The target was a RanBP2-type domain-containing protein from Glaciecola, possibly a single domain of it. Its site was a set of strands with adjoining loops and part of a helix.

Target sequence: MQRFFRHHDRFHVYQVKSILDDAGIPCFVKNELVQGAIGEIPPMDSEPEIWLQDSEWQSKAQKILDSFYQEQAAISADNKNDWACAHCGQMNEFQFAICWKCQEPRVKDTGQS

Starting antibody Fv: VH: QITLKESGPTLVKPTQTLTLTCTFSGFSFSADDLFISWIRQPPGKALEWLASIFYTDYKSYNPSLKSRLTVTKDTSKNQVVLTMTNMDPVDTATYYCARLYQPVFDYWGQGTLVTVSS VL: DIQMTQSPSSLSTSVGDRVTITCRASQDIDDAVAWYQQKPGKAPKLLIYDAKRLQSGVASRFSGSGSGTDFTFTISSLQPEDVATYFCQQFFTDPLTFGQGTKLEIK

This is the structural model for those sequences.
């Protein structure tokens, strides 16, 4: 067993747990807010943690987590780029949804769906 | 009301295989943060973790003993079984089963002394 | 494997005294330490987990502190029923390992 991940935001901890589960990595959550076993309530000042059932999974779990954060950062950076109007070619700042020159809407990235 | 109890032989000859059974009650062996574990204590020495088993049949073993250990479960009987091959006099110890919960051993069986001698 | 080195190996003191036992890990293990009490011929009993947290039903005279490599277990006022062997355990990573124990006696 080995502690892998700790965070104050319980929803983020469960998001990471879900990613590891999807990858087939055996793990559990320590200090879970609602416990299904024995009815234990975690200490009020504790944070939820993800523990690997075997330390051999550390490297794979870390690569998966790193890839997830890199993808989230790339998505955020992409959404903040200025864009060229598909209709008239005018450059528009990232916060505008329609072209200021021809009033055509921004066409979404072709990586849709 | 959580209980664990070890059962099995108390005397084993060198080279024989030891089989110990842990029978437990008072909790559900279906939680994702709960293991049943085997620990031993040679007379006058430190405790040594041997193996743990999860309800989904995931198993972990002490690397120094892994080739000699097998842990299995029968959830219908609330039992976990430890098998240790090629017993030697240095394996003489009290063997405990314990509940490993949020990686600490919060409930222990009474232990069973296993003596390995000719 | 993580070695847990306990000090002292034995201790004899009086009822009402403050008792301090230390445990040193061979590497940084954050707060992943538990403390157990074992009376002669009995199974261990969990007292302290996560270095400092008191297990349910354990008397408040028991406490723990530390992080990293150096950990301390304290009995604020020794009682006659506290005669036992005490030991630390790391749960930072497998294999789970235990200190050699400290035998506590009353003068």
């Amino acid at each position: 067993m080995q502690r892998f991940f700790r965070h104050h935001d319980r929803f983020h901890v469960y998001q990471v747990k879900s990613i590891l589960d999807d990858a087939g990595i055996p793990c559990f959550v320590k200090n879970e807010l609602v416990q299904g076993a024995i009815g234990e309530i975690p200490p009020m000042d504790s944070e939820p943690e993800i523990w690997l059932q075997d330390s051999e999974w550390q490297s794979k779990a870390q690569k998966i987590l790193d890839s997830f954060y890199q993808e989230q950062a790339a998505i955020s950076a992409d959404n903040k780029n200025d864009w060229a109007c598909a209709h008239c070619g005018q450059m528009n700042e990232f916060q505008f949804a329609i072209c200021w020159k021809c009033q055509e809407p921004r066409v979404k990235d072709t990586g849709q769906s | 009301q959580i209980t664990l109890k070890e059962s099995g032989p108390t005397l084993v000859k060198p080279t024989q295989t030891l089989t110990l059974t842990c029978t437990f009650s008072g909790f559900s062996f279906s939680a994702d943060d709960l293991f049943i574990s085997w620990i031993r204590q040679p007379p006058g020495k430190a405790l040594e973790w041997l193996a743990s088993i999860f309800y989904t049949d995931y198993k972990s073993y002490n690397p120094s003993l892994k080739s000699r250990l097998t842990v299995t479960k029968d959830t219908s009987k609330n039992q976990v079984v430890l098998t240790m091959t090629n017993m030697d006099p240095v394996d003489t110890a009290t063997y405990y089963c314990a509940r490993l919960y949020q990686p600490v051993f919060d409930y222990w069986g009474q232990g069973t002394l296993v003596t390995v001698s000719s | 494997d993580i070695q847990m080195t306990q000090s002292p190996s034995s201790l004899s003191t009086s009822v009402g005294d403050r008792v301090t036992i230390t445990c040193r890990a061979s590497q940084d293990i954050d707060d992943a330490v538990a403390w157990y009490q074992q009376k002669p011929g009995k199974a261990p009993k969990l007292l302290i987990y996560d270095a400092k947290r008191l297990q349910s039903g354990v008397a408040s005279r028991f406490s723990g502190s530390g992080s990293g490599t150096d950990f301390t277990f304290t009995i604020s006022s020794l009682q006659p029923e506290d005669v036992a062997t005490y030991f630390c355990q790391q749960f930072f990573t497998d294999p789970l390992t235990f200190g050699q124990g400290t035998k506590l006696e009353i003068k």

Binder residues are marked HC (heavy chain) or LC (light chain) and numbered sequentially along each chain; unmarked residues are the target's. All structures and binding effects were predicted from modelled interfaces, and none was measured.

## Variant 1: HC F27I, HC F54T, LC Y49F

Should the binder carry HC F27I, HC F54T and LC Y49F, its affinity was predicted to hold steady. HC position 27 made no lasting contact either way, the smaller HC T54 only grazed Q53 where phenylalanine had packed, and LC position 49 shifted its faint contact from P43 to E40. The start remained the baseline.

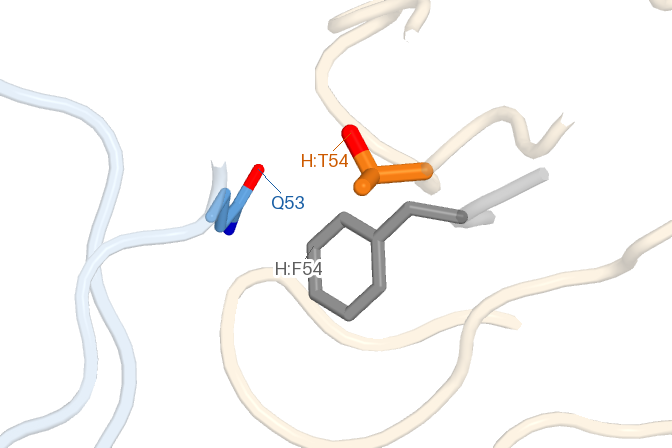
HC F54T beside target Q53, with the old side chain gray, the new one orange and the target blue. Each close-up shows one of several predicted models, with close polar atoms joined by dashes; only those that persist from model to model count as bonds in the text.

## Variant 2: HC T56D

Under HC T56D, the computed affinity moved sharply upward. In CDR-H2, threonine had lacked a stable partner, whereas aspartate hydrogen-bonded to Q53, its carboxylate probably suiting the glutamine amide. HC S60 and LC D94 also gained hydrogen bonds to D54 and the S55 backbone, respectively, although some CDR-H1 packing disappeared. This became the baseline.

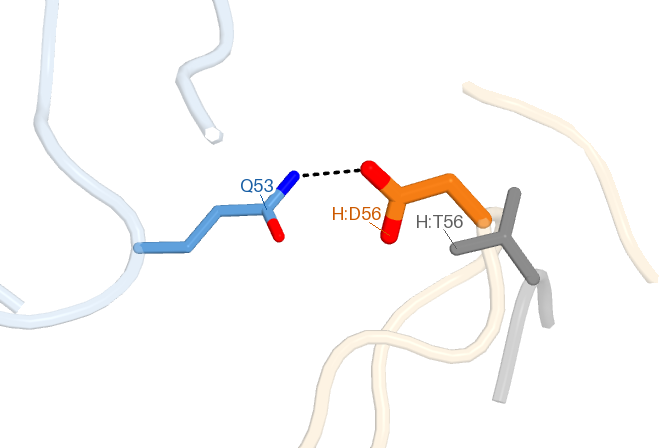
HC T56D beside target Q53.

## Variant 3: HC D33G

Provided HC D33G was present, the binder's hold was expected to stay about the same. The CDR-H1 aspartate had no persistent contact, and glycine only brushed F28. Nearby HC A31 and HC L34 settled against A37 without evident benefit, and the baseline stood.

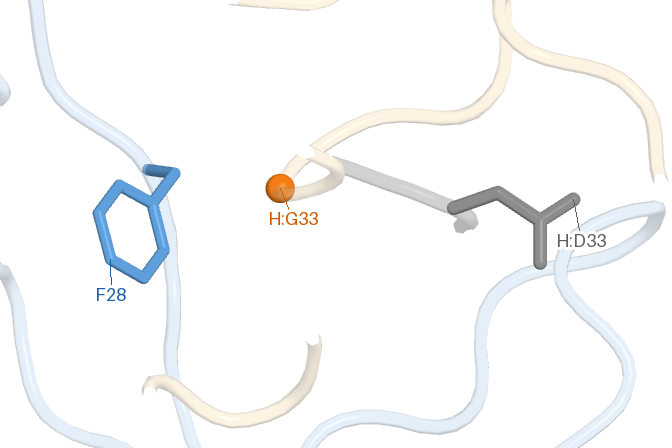
HC D33G near target F28, with the old binder overlaid on the new pose.

## Variant 4: HC D33I

My read on the prediction for HC D33I: probably no real difference. Unlike aspartate, isoleucine rested against the hydrophobic F28 and V34, but burying this patch apparently added little. The mutation was not kept.

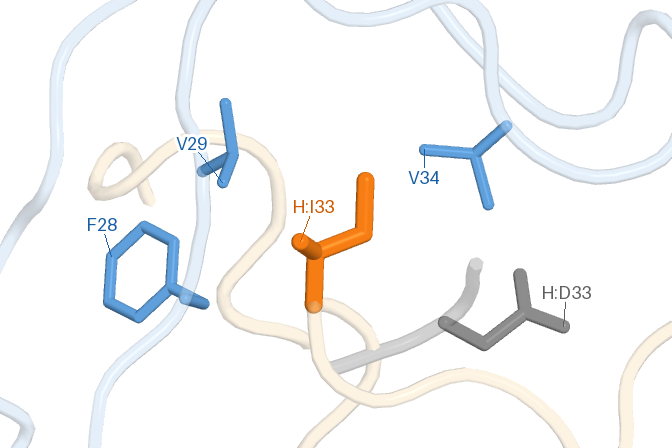
HC D33I near target F28, V29 and V34, with the old binder overlaid on the new pose.

## Variant 5: HC L100N

Status of HC L100N: predicted affinity retained from the baseline. The CDR-H3 leucine had packed against M1, which asparagine scarcely reached. HC F35 picked up contact with M1, perhaps compensating, and the baseline was unchanged.

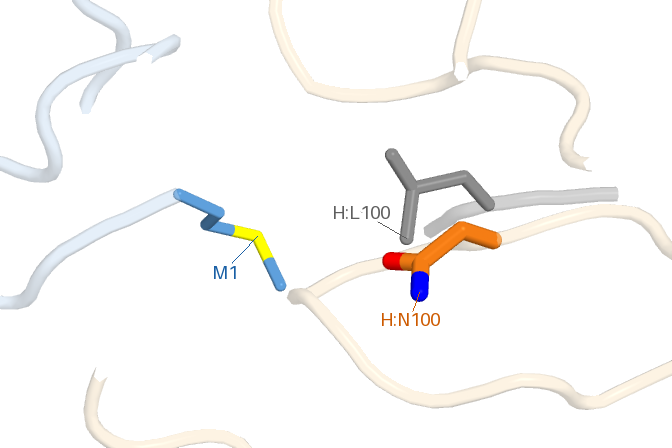
HC L100N beside target M1.

## Variant 6: HC F54H

Should the binder carry HC F54H, its affinity was predicted to fall. Phenylalanine had lain against M1, F28 and Q53, while histidine kept only Q53, and neighboring HC Y58 lost its E56 hydrogen bond and W57 packing. Threonine had been tolerated in variant 1, on a different background, so this disturbance of CDR-H2 may have mattered more than losing the phenyl ring. The baseline kept phenylalanine.

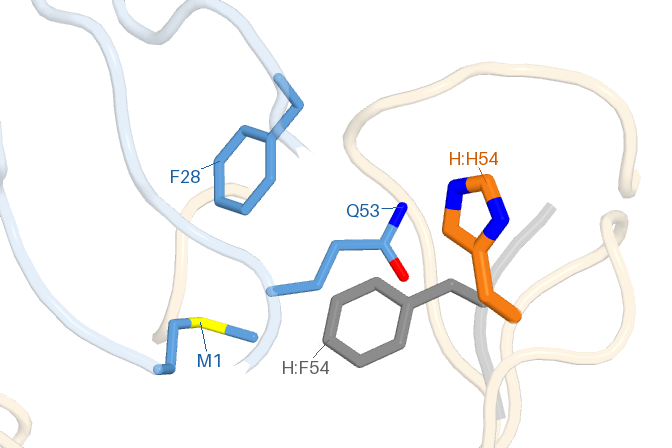
HC F54H with target M1, F28 and Q53.

## Variant 7: HC Y58K

Under HC Y58K, the modelled affinity moved downward. This CDR-H2 tyrosine had covered P26, Q53, D54 and W57 and hydrogen-bonded to E56 and W57. Lysine reached only P26. Despite the nearby acids, a flexible positive chain seemed a poor substitute for a broad ring with a hydroxyl, and tyrosine stayed.

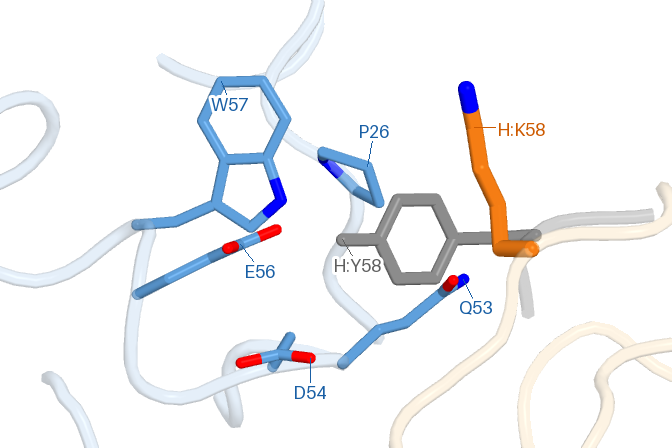
HC Y58K with target P26, Q53, D54, E56 and W57.

## Variant 8: LC D30K

With LC D30K present, the binder's hold was predicted to loosen greatly. The CDR-L1 aspartate had formed salt bridges with R3 and R6. The variant could not be placed reliably, so repulsion between lysine and those arginines was only an inference. It was dropped.

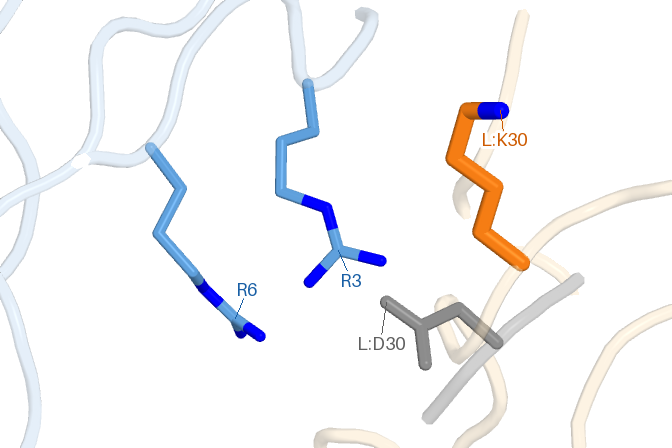
LC D30K with target R3 and R6.

## Variant 9: HC K59R

My read on HC K59R: probably no real change in computed affinity. Lysine had just skimmed D54, and arginine kept the charge but found no regular partner. This CDR-H2 position seemed peripheral, and the baseline stood.

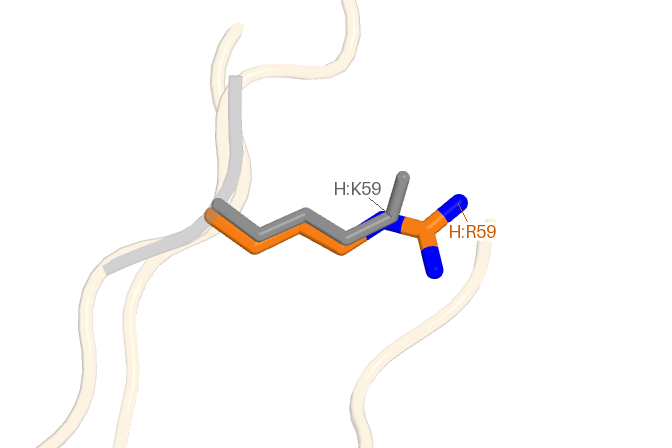
HC K59R, with no target residue close enough to draw.

## Variant 10: LC D31F

Status of LC D31F: predicted affinity diminished versus the baseline. A CDR-L1 salt bridge to R3 gave way to glancing contacts with R3, R6 and E49. The nonpolar ring probably suited this charged patch poorly, and aspartate stayed.

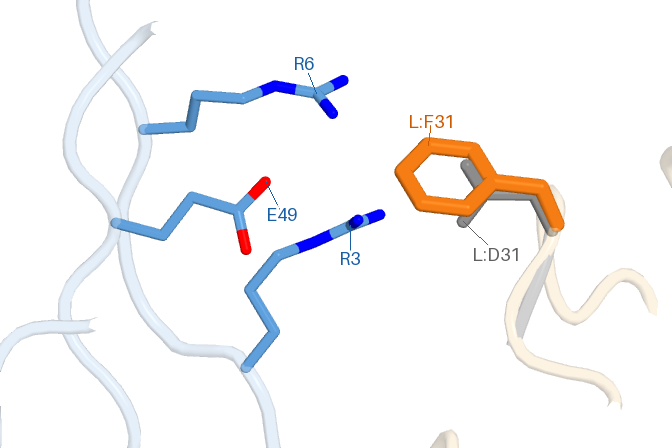
LC D31F near target R3, R6 and E49, with the old binder overlaid on the new pose.

## Variant 11: LC D30Q

Should the binder carry LC D30Q, its affinity was expected to stay level. Glutamine replaced the R3 and R6 salt bridges with a hydrogen bond to R3, while LC F92 gained a backbone hydrogen bond to R3 and LC T93 bonded to Q2. Beside variant 8, this suggested that the position tolerated losing its charge but not reversing it. The baseline was unchanged.

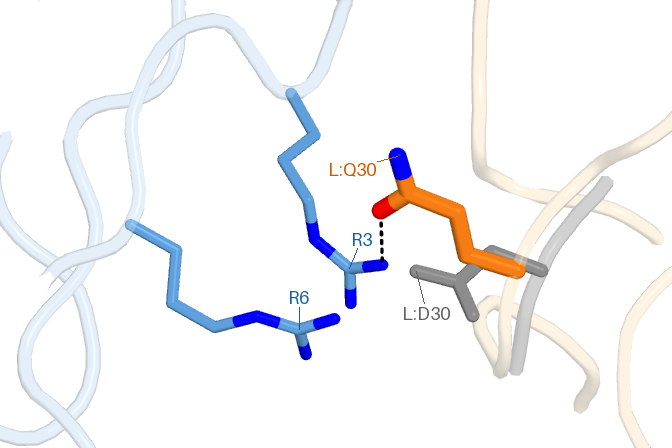
LC D30Q with target R3 and R6.

## Variant 12: LC A32W, LC Y49G, LC R53V

Under LC A32W, LC Y49G and LC R53V, the computed affinity dropped steeply. LC A32 had lightly touched W51 and LC Y49 had brushed P43, while LC R53 had packed against P43 and paired with D45. No dependable pose emerged. Crowding by tryptophan, a cavity at glycine and a lost salt bridge were all plausible but inseparable causes. The set was discarded.

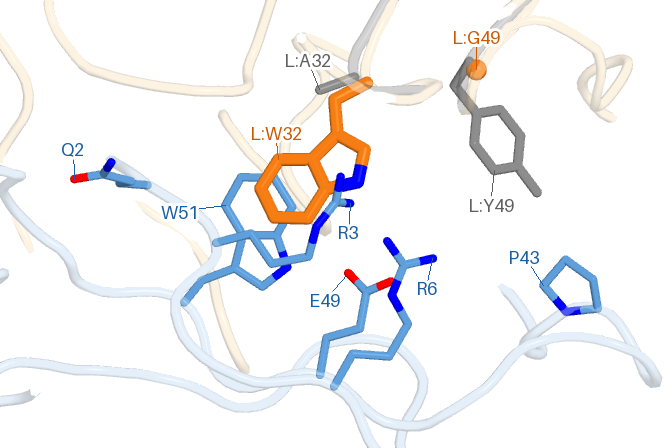
LC A32W and LC Y49G overlaid on the earlier pose, with target Q2, R3, R6, P43, E49 and W51.

## Variant 13: HC G26W

Provided HC G26W was present, the modelled hold stayed much the same. The CDR-H1 glycine had grazed I38, and tryptophan made no sustained contact, so its bulk apparently went unused. It was not carried forward.

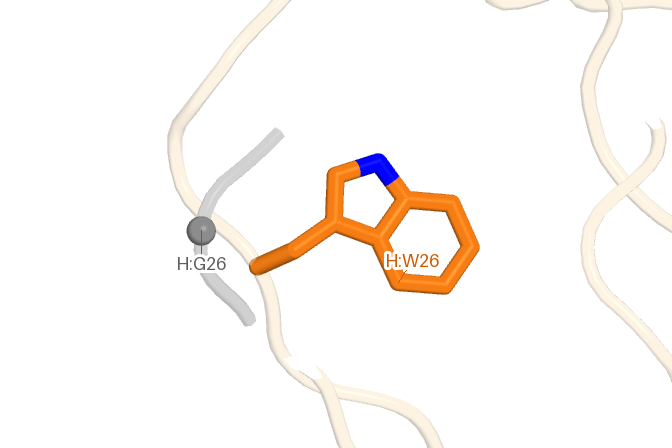
HC G26W, with no target residue close enough to draw.

## Variant 14: HC D33G, HC Y55W, LC F92H

My read on HC D33G, HC Y55W and LC F92H together: probably a gain in predicted affinity. In CDR-H2, HC W55 packed against F28 and Q53, where tyrosine had only skirted C27 and Q53. HC G33 newly brushed F28, and its loop gained a backbone hydrogen bond to G36 and packing against A37. LC H92 kept phenylalanine's faint contacts with M1, Q2, R3 and W51.

The larger indole was a plausible contributor, but only HC D33G had been tried alone, with little effect, so credit stayed with the set. All three entered the baseline.

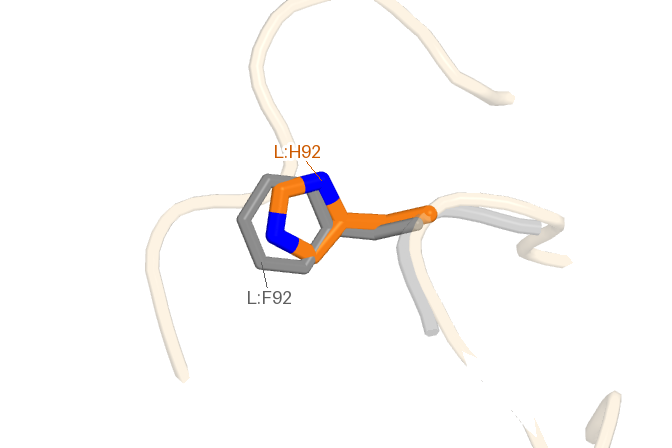
LC F92H, with no target residue close enough to draw.

## Variant 15: LC D50M

Status of LC D50M: computed affinity reduced from the baseline. The CDR-L2 aspartate had formed a salt bridge with K30, whereas methionine merely grazed R3 and K30. HC contacts with G36, A37 and I38 were also lost. Removing the charge pair probably contributed, and aspartate stayed.

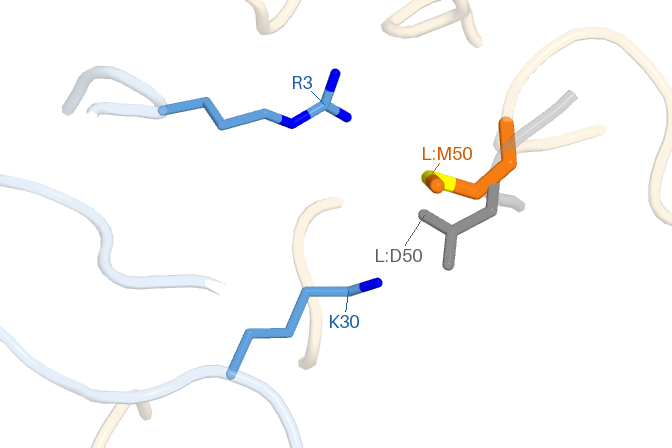
LC D50M with target R3 and K30.

## Variant 16: HC L100G

Should the binder carry HC L100G, its affinity was predicted to rise. Leucine had packed against M1 and glycine made no stable contact, so the contacts did not explain the gain. Glycine may have allowed a CDR-H3 shape unavailable to leucine or asparagine. The mutation was kept.

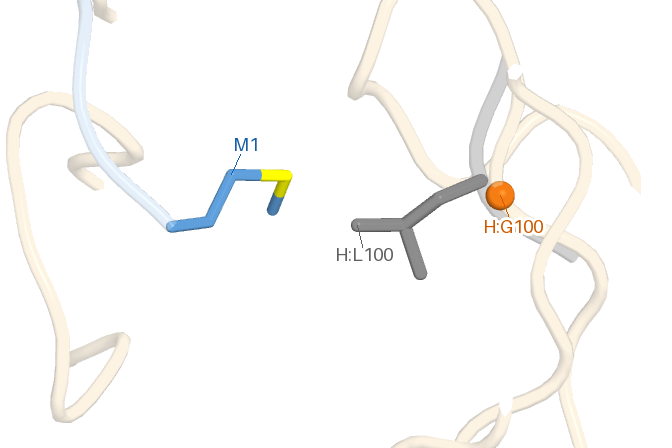
HC L100G beside target M1.

## Final design

Variant 16 was the best overall, with predicted binding far better than the start. It carried HC D33G, HC Y55W, HC T56D, HC L100G and LC F92H.

Final sequence: VH: QITLKESGPTLVKPTQTLTLTCTFSGFSFSADGLFISWIRQPPGKALEWLASIFWDDYKSYNPSLKSRLTVTKDTSKNQVVLTMTNMDPVDTATYYCARGYQPVFDYWGQGTLVTVSS VL: DIQMTQSPSSLSTSVGDRVTITCRASQDIDDAVAWYQQKPGKAPKLLIYDAKRLQSGVASRFSGSGSGTDFTFTISSLQPEDVATYFCQQFHTDPLTFGQGTKLEIK

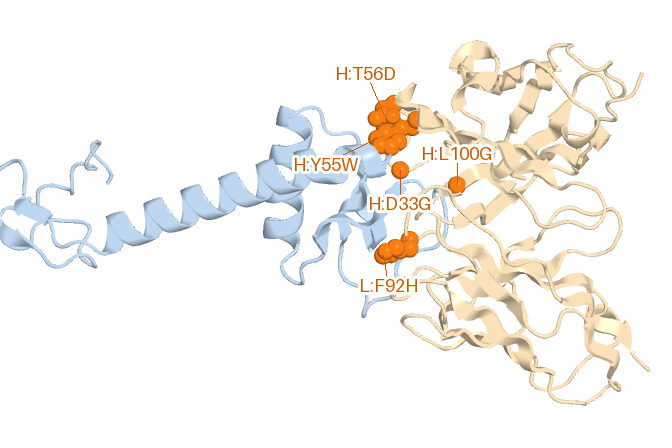
The final complex, with the target pale blue, the binder pale orange and side chains differing from the start as orange spheres.

## What the predictions favored

Around Q53, the predictions favored an aromatic CDR-H2 with a hydrogen-bond acceptor: HC D56 bonding to Q53, HC F54 beside it, and HC Y58 spanning P26, D54 and W57. HC W55 covered F28, though it was tested only in combination. HC P103 and LC F91 packed against W51 but were never varied, and glycine was preferred at HC position 100.

The target's basic residues favored acidic partners: LC D31 for R3, LC D50 for K30, and aspartate at LC position 30, where neutral glutamine also served. The models argued against lysine at LC position 30 or HC position 58, histidine at HC position 54, nonpolar replacements for LC D31 or LC D50, and the combined LC mutations of variant 12. Extra hydrophobic bulk at HC positions 26 and 33 brought no predicted benefit.